# An antibody Fv against a crustacean molybdopterin synthase catalytic subunit

The starting design was an antibody Fv modelled on the molybdopterin synthase catalytic subunit from Crustacea. Nothing was measured at the bench: all structures and binding effects are computed predictions.

Target sequence: MNSILLTHEKLDIAKIERSVTDSGTGATSIFIGTTRDHFHNRKVKKLSYEAYESMAVKEIEKLCSDTRKTWNIINIAVHHRLGDVPVKEVSVVIAASSAHRKESLAAINYLIDNLKAKVPIWKKEIYEDGYSEWKANCDCNWVPKNHK

Starting design: VH: EVKLHQSGAELVNPGASVKISCKAPGYSSNSLIVEWVKQRPGHGLEWIGEIDENDQTANYNEKFKDKATFTADTSSNTAYMQLSSLTSDDSAVYYCAKLRFIYWGQGTTVTVSS VL: DIELTQSPSSMYASLGERVTITCKASQDVGLVLNWFQQKPGKSPKTLIYHAKYLLDGVPSRFSGSGSGQDYSLIISSLEFEDMGIYYCLQVRIAPLTFGGGTKLELK

Computed backbone of the complex, before any changes:
Amino acid sequence: MNSILLTHEKLDIAKIERSVTDSGTGATSIFIGTTRDHFHNRKVKKLSYEAYESMAVKEIEKLCSDTRKTWNIINIAVHHRLGDVPVKEVSVVIAASSAHRKESLAAINYLIDNLKAKVPIWKKEIYEDGYSEWKANCDCNWVPKNHK
Amino acid sequence: EVKLHQSGAELVNPGASVKISCKAPGYSSNSLIVEWVKQRPGHGLEWIGEIDENDQTANYNEKFKDKATFTADTSSNTAYMQLSSLTSDDSAVYYCAKLRFIYWGQGTTVTVSS
Amino acid sequence: DIELTQSPSSMYASLGERVTITCKASQDVGLVLNWFQQKPGKSPKTLIYHAKYLLDGVPSRFSGSGSGQDYSLIISSLEFEDMGIYYCLQVRIAPLTFGGGTKLELK
């Protein structure tokens, strides 16, 4: 079962964890993304997220399907908050359950990397000094892959 | 599909003001930022600025800060742009857009008489 | 301000031909670049967001590529309905800026 949600409401981590639990679950892996108070030595005020929701849901569904082709995963949840996400607040929760830990750990790593690389979610970085910019949802040394 | 509806064409005298509306469907709630754009033949497209409908925070292109004023009515999902002290240079088609320009309005033609 | 330079400014192409339009930014726009089409007398229609992702309802013959400062819009096999003006737009940093446009006409 795949649970996919884009919402302007705060994410309920405990509810998401319960939603992927199954009688055959030996391991559940969870990734929680939060807003840091800085990027590249610059103080962050908040992040603001926007998504092309119809396409984002389709891309996340495809991502879940691709994950299951590689690993035997029981349940997946991918929940992303939209709008303003202040410092310390949660922007994304990904949960994957499996019989054994290796599958769910590998799945989580794959899901978060490809969510940031392939899914049309933008973030606006709003800094304490008043500077702001929009970015693709890749916020590390991850190199975006050209579509060719 | 989200459809943005703009107010109709305006023919106005120099020195007057005009107010253009941009209404989004009530079910389109995934973006609160409305972008405004000017298009003139031979001058391409110019970003006028944007407004966050939720908190009324506006960010203006410096070129237009003394020309345009943005407001919004969240209850009606309608954003407004007022253009003041109109001259012939303000004759153009004006567009609104949402969701980082994925959705565009149909445009509003403003003609300032000579 | 980030300047976007499109090439070519205009072109003629035949049905079925592969068309490539380029957009060069004066600085890195981090894939936060859109492509849109505008037909005479019509409002703009966005084709591609995030440099490479097609919007719903955009034919698969359209594709986008690039990174950093250099981006391309590709039409793999030109159709009659593809006539119009194509623009790039950077949405990374205010003021948001547009390319000068590329007018595509059929032979």

Binder residues carry H: (heavy chain) or L: (light chain) and are numbered sequentially along each chain, not by an antibody scheme. Unprefixed residues are the target's.

The Fv sat over an aromatic patch formed by Tyr52, Trp122 and Trp134, covering it with CDR-H3 and light-chain residues including L:Tyr49 and L:His50. CDR-H1 met Glu50 and Glu53. Salt bridges joined H:Glu50 to Lys124, L:Asp56 to Lys58 and L:Arg92 to Glu133.

## The charged rim and the aromatic patch

Round 1 combined H:p.Leu32Arg in CDR-H1 with L:p.Arg92Lys in CDR-L3, and predicted binding improved. H:Leu32 had no steady partner, whereas arginine formed a salt bridge with Asp84. L:Lys92 kept the packing on Glu133 and the backbone hydrogen bond with Trp134, shedding both the salt bridge and an unfavorable approach to Lys135. Either mutation could have supplied the benefit, and both entered the parent sequence.

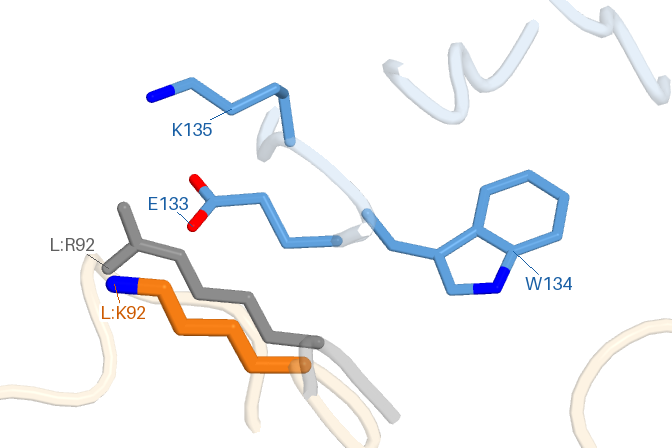
L:p.Arg92Lys beside Glu133, Trp134 and Lys135, with the old side chain gray, the new one orange and target residues blue. Here and below, any dashes link polar atoms that lie close in one sampled model; the text follows the consensus of the predictions, so the two can differ.

In round 2, H:p.Leu99Lys and H:p.Arg100Val in CDR-H3, with framework mutation L:p.Tyr49Thr, were expected to hurt badly. Lysine bonded to the Ala51 backbone and Glu53 but gave up leucine's packing on Tyr52 and Trp122. Valine still met both tryptophans, while the small threonine lost Met55 and Pro120. New polar bonds apparently could not replace hydrophobic cover.

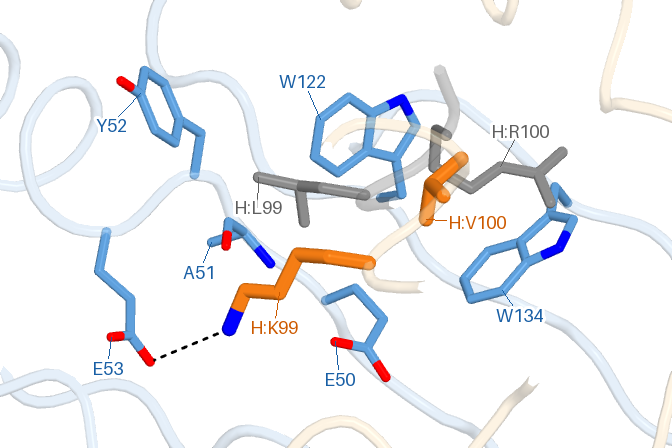
H:p.Leu99Lys and H:p.Arg100Val with Glu50, Ala51, Tyr52, Glu53, Trp122 and Trp134.

## CDR-L1 and the region around CDR-L2

Round 3 introduced L:p.Leu31Asn, which reduced predicted binding. Leucine had only grazed Ala136, and asparagine found no lasting contact. Neighboring L:Val32 came off Trp134, and CDR-L2 lost its links to Asn137 and Asp139, so the cost may have been indirect.

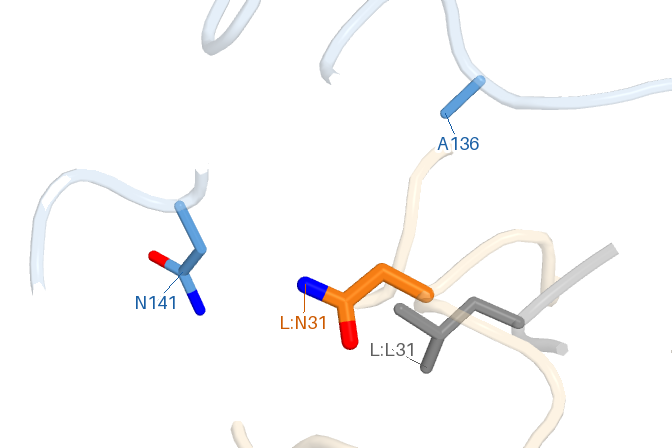
L:p.Leu31Asn near Ala136 and Asn141.

With L:p.Tyr49Trp and L:p.His50Asn in round 4, predicted binding was essentially unchanged. The larger tryptophan traded Met55 for Lys118 and Val119, retaining Pro120 and Trp122. Asparagine largely withdrew from Trp122 and Ala136 and lost histidine's hydrogen bond to Asn137. A gain may have offset a loss; neither mutation was kept.

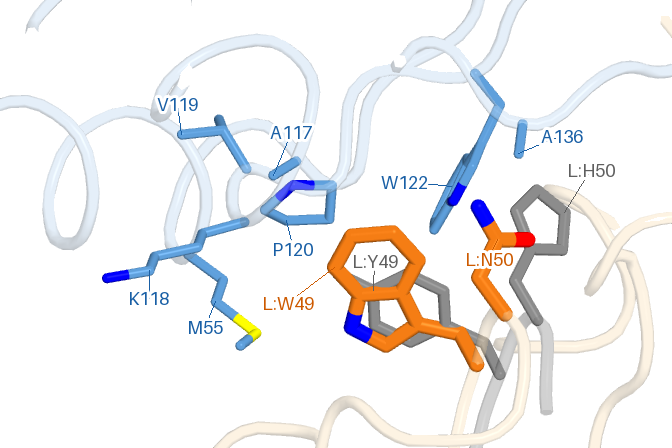
L:p.Tyr49Trp and L:p.His50Asn with Met55, Lys118, Val119, Pro120, Trp122 and Ala136.

Round 5 made L:p.Leu55Gly in CDR-L2, giving what was expected to be a weaker binder. Removing the side chain left little contact with Tyr52 at this position. L:Tyr49 moved onto that ring but left Met55, and H:Ile102 lost Trp122, suggesting looser packing in this sequence context.

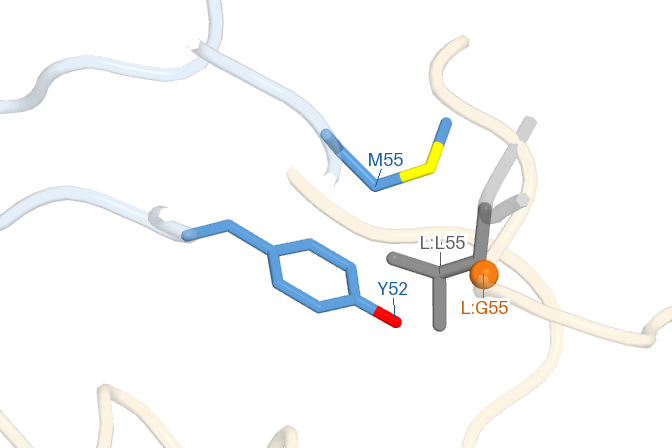
L:p.Leu55Gly beside Tyr52 and Met55.

## The heavy chain at Trp122 and Trp134

Round 6 joined H:p.Ile33Leu and H:p.Arg100Gln to L:p.Leu55Gly, a combination expected to enhance affinity. Like isoleucine, H:Leu33 brushed Glu50, and it also lightly reached Lys124 and Trp134. Glutamine preserved arginine's packing on both tryptophans without its charge, while L:Gly55 again had little hold on Tyr52. Backbone hydrogen bonds appeared from H:Arg32 to Glu50 and from L:Asp56 to Tyr52. Since the glycine alone had been unfavorable, one or both heavy-chain mutations probably compensated. All three were carried forward.

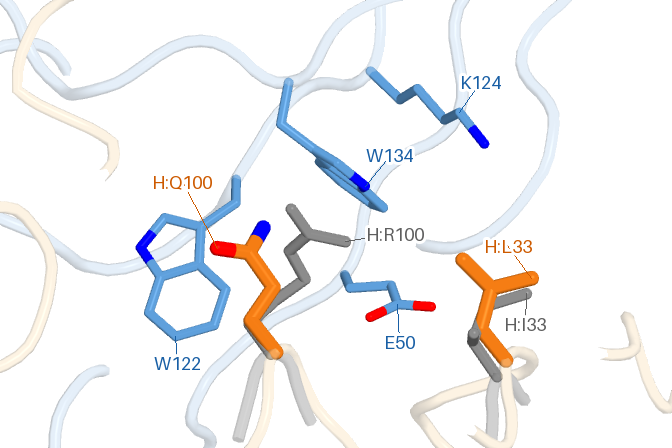
H:p.Arg100Gln and H:p.Ile33Leu with Glu50, Trp122, Lys124 and Trp134.

Predicted binding fell in round 7 with H:p.Gln100His. Histidine packed on the same tryptophans, and L:His50 gained a hydrogen bond to Trp122, so the contacts did not explain the decline.

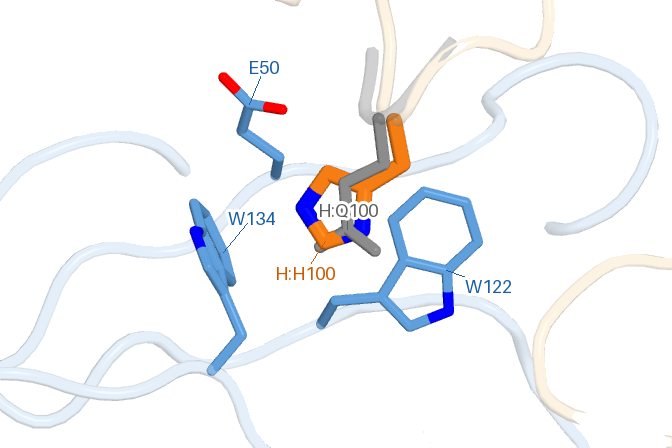
H:p.Gln100His with Glu50, Trp122 and Trp134.

Round 8 brought together H:p.Ile102Arg, L:p.Gly55Ala and L:p.Lys92Asn, and predicted binding dropped sharply. The Fv adopted a different pose. H:Ile102 had rested on Tyr52 and Trp122, but arginine met Thr70 and Glu103 instead. L:Ala55 made no stable contact, and L:Asn92 lost lysine's hold on Glu133 and Trp134. Putting a charge into the aromatic patch was a plausible cause, though not isolated.

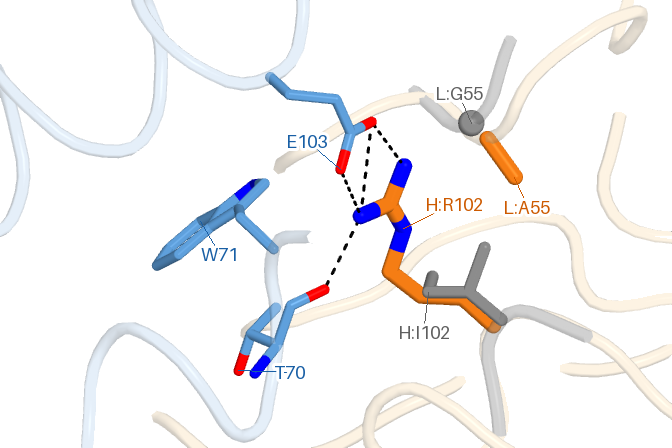
H:p.Ile102Arg and L:p.Gly55Ala with Thr70, Trp71 and Glu103, the old binder laid onto the new pose.

## Contacts across both chains

The round 9 variant, H:p.Asn30Gln with L:p.His50Ile, was expected to be a much weaker binder. Asparagine had hydrogen-bonded to Glu53 and the Ala51 backbone and packed on Leu82; the longer glutamine merely skimmed His8. Isoleucine kept histidine's packing partners and added Pro120, but H:Leu99 lost Trp122. Displacement of CDR-H1 may have contributed, as H:Arg32 also lost its bond to Glu50.

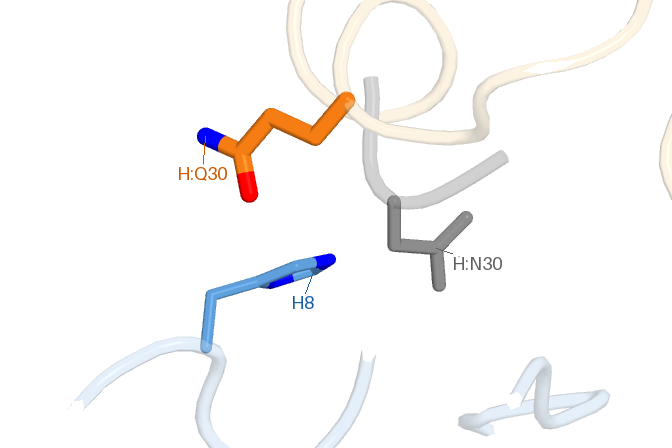
H:p.Asn30Gln near His8, with the old binder laid onto the new pose.

In round 10, H:p.Gln100Val and L:p.Lys92Ile were expected to reduce affinity severely. No reliable pose emerged, so new contacts could not be assigned. Both mutations put short, branched hydrophobic side chains where long, flexible ones had lain beside Trp134.

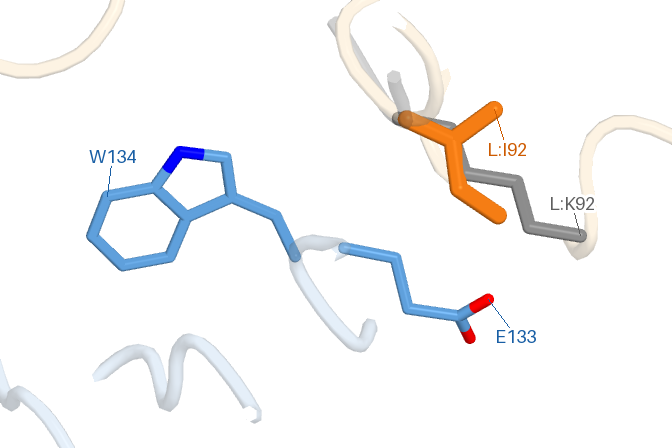
L:p.Lys92Ile with Glu133 and Trp134, the variant laid onto the earlier design's pose.

Round 11 paired H:p.Leu99Ile with L:p.Tyr49Phe and was expected to hurt. Isoleucine kept Trp122 but lost Ala51 and Tyr52. Phenylalanine retained tyrosine's packing and added Met55, although L:Tyr53 lost its hydrogen bond to the Ala117 backbone. Leucine's shape may have mattered, but the pairing left that uncertain.

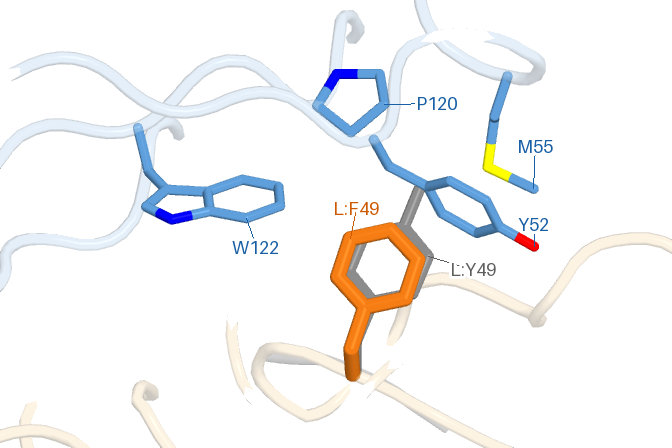
L:p.Tyr49Phe with Tyr52, Met55, Pro120 and Trp122.

## CDR-L3 and the surrounding loops

L:p.Ile93Asp, in round 12, reduced predicted binding. Packing on Tyr131 gave way to a hydrogen bond, with the new negative charge close to Glu133. L:Lys92 gained a salt bridge to that glutamate but lost its packing there and its backbone bond with Trp134. Repulsion and the lost backbone pairing probably outweighed the gains.

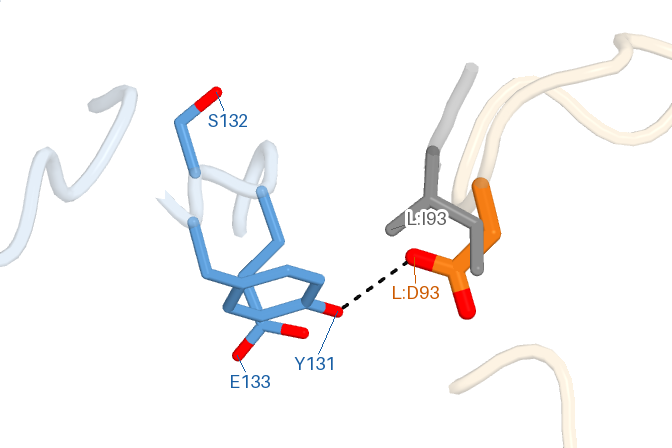
L:p.Ile93Asp beside Tyr131, Ser132 and Glu133.

Round 13 combined H:p.Ser29Thr, L:p.His50Val and L:p.Ile93Thr, with a large reduction in predicted binding. H:Thr29 lost serine's faint contact with His8, and L:Thr93 exchanged Tyr131 packing for a hydrogen bond to the Ser132 backbone. Valine still met Trp122 and Ala136, yet H:Leu99 left Trp122 and L:Val32 left Ala136. Both losses had also accompanied L:Ile50, hinting that branched side chains there disturb nearby packing.

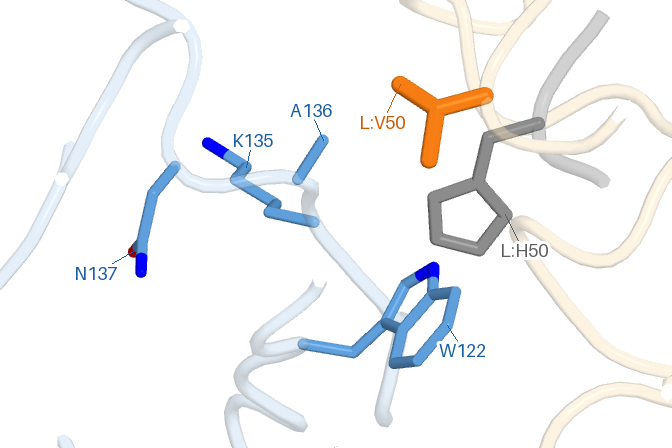
L:p.His50Val with Trp122, Lys135, Ala136 and Asn137.

For round 14, L:p.Leu31Ile, L:p.Asp56Tyr and L:p.Val91Ile were expected to weaken binding greatly. L:Ile31 packed more firmly on Ala136, and L:Ile91 remained as marginal to Trp134 as valine. Tyrosine kept aspartate's contacts with Tyr52 and Met55 but could not form its salt bridge with Lys58. That loss was a likely contributor, alongside a broken hydrogen bond between H:Asn30 and Glu53.

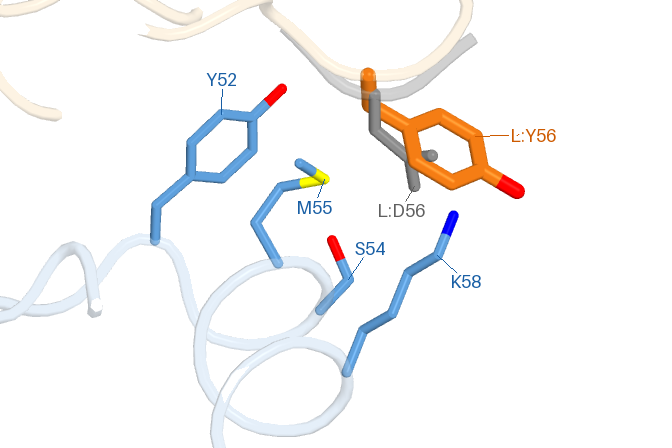
L:p.Asp56Tyr with Tyr52, Ser54, Met55 and Lys58.

## CDR-H1 at Glu50 and Glu53

Round 15 made H:p.Ser31Pro, which was expected to help. Proline gave up serine's hydrogen bond to Glu50 and scarcely touched it. However, H:Leu33 gained a backbone bond to Glu50, and H:Ser28 and H:Ser29 took over from H:Asn30 in bonding to Glu53. Proline restricts the backbone and may have set the loop in a more favorable shape. It was retained.

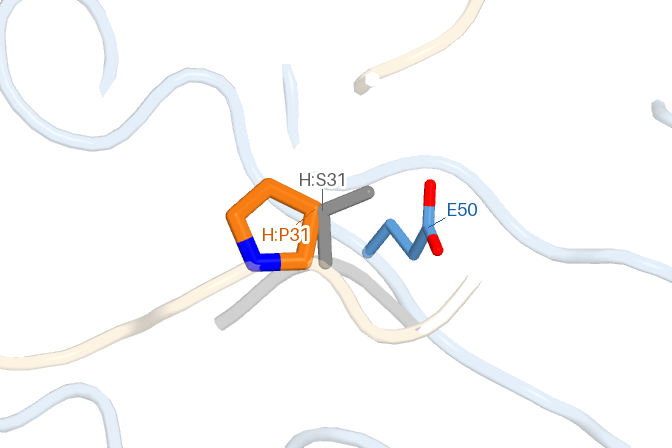
H:p.Ser31Pro beside Glu50.

## The resulting design

The round 15 design was the best overall, with a confidently modelled interface and far better predicted binding than the start. It carried H:p.Ser31Pro, H:p.Leu32Arg, H:p.Ile33Leu, H:p.Arg100Gln, L:p.Leu55Gly and L:p.Arg92Lys.

Final design: VH: EVKLHQSGAELVNPGASVKISCKAPGYSSNPRLVEWVKQRPGHGLEWIGEIDENDQTANYNEKFKDKATFTADTSSNTAYMQLSSLTSDDSAVYYCAKLQFIYWGQGTTVTVSS VL: DIELTQSPSSMYASLGERVTITCKASQDVGLVLNWFQQKPGKSPKTLIYHAKYLGDGVPSRFSGSGSGQDYSLIISSLEFEDMGIYYCLQVKIAPLTFGGGTKLELK

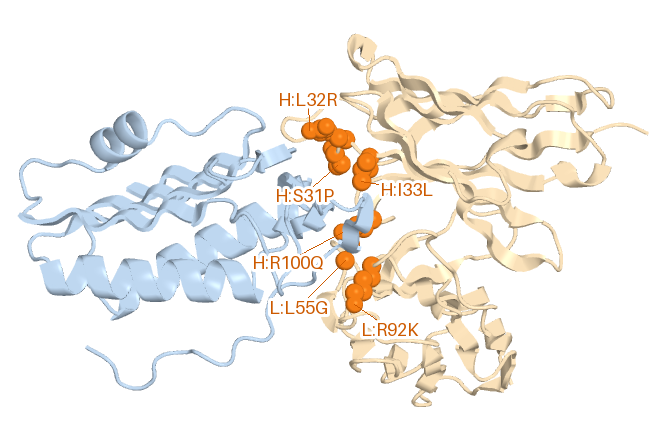
The final complex, with the target pale blue, the binder pale orange and side chains that differ from the start as orange spheres.

## What this target wants

The predictions favored hydrophobic cover over Tyr52 and Trp122, supplied by H:Leu99, H:Ile102 and an aromatic residue at L:49, with L:His50 alongside. At H:100, against Trp122 and Trp134, glutamine was preferred to histidine. L:Lys92 maintained backbone pairing with Trp134, and nonpolar L:Ile93 suited Tyr131.

Around the rim, they favored complementary charges: H:Arg32 for Asp84, H:Glu50 for Lys124, L:Lys52 for Asp139 and L:Asp56 for Lys58. CDR-H1 did best with H:Pro31, its backbone bonding to Glu50 and its serines to Glu53.

Single mutations argued against L:Asn31, an acid at L:93, and L:Gly55 without its heavy-chain partners. Evidence from combinations alone also discouraged positive charges at H:99 or H:102, short branched side chains at H:100, L:50 or L:92, and removing the acid at L:56.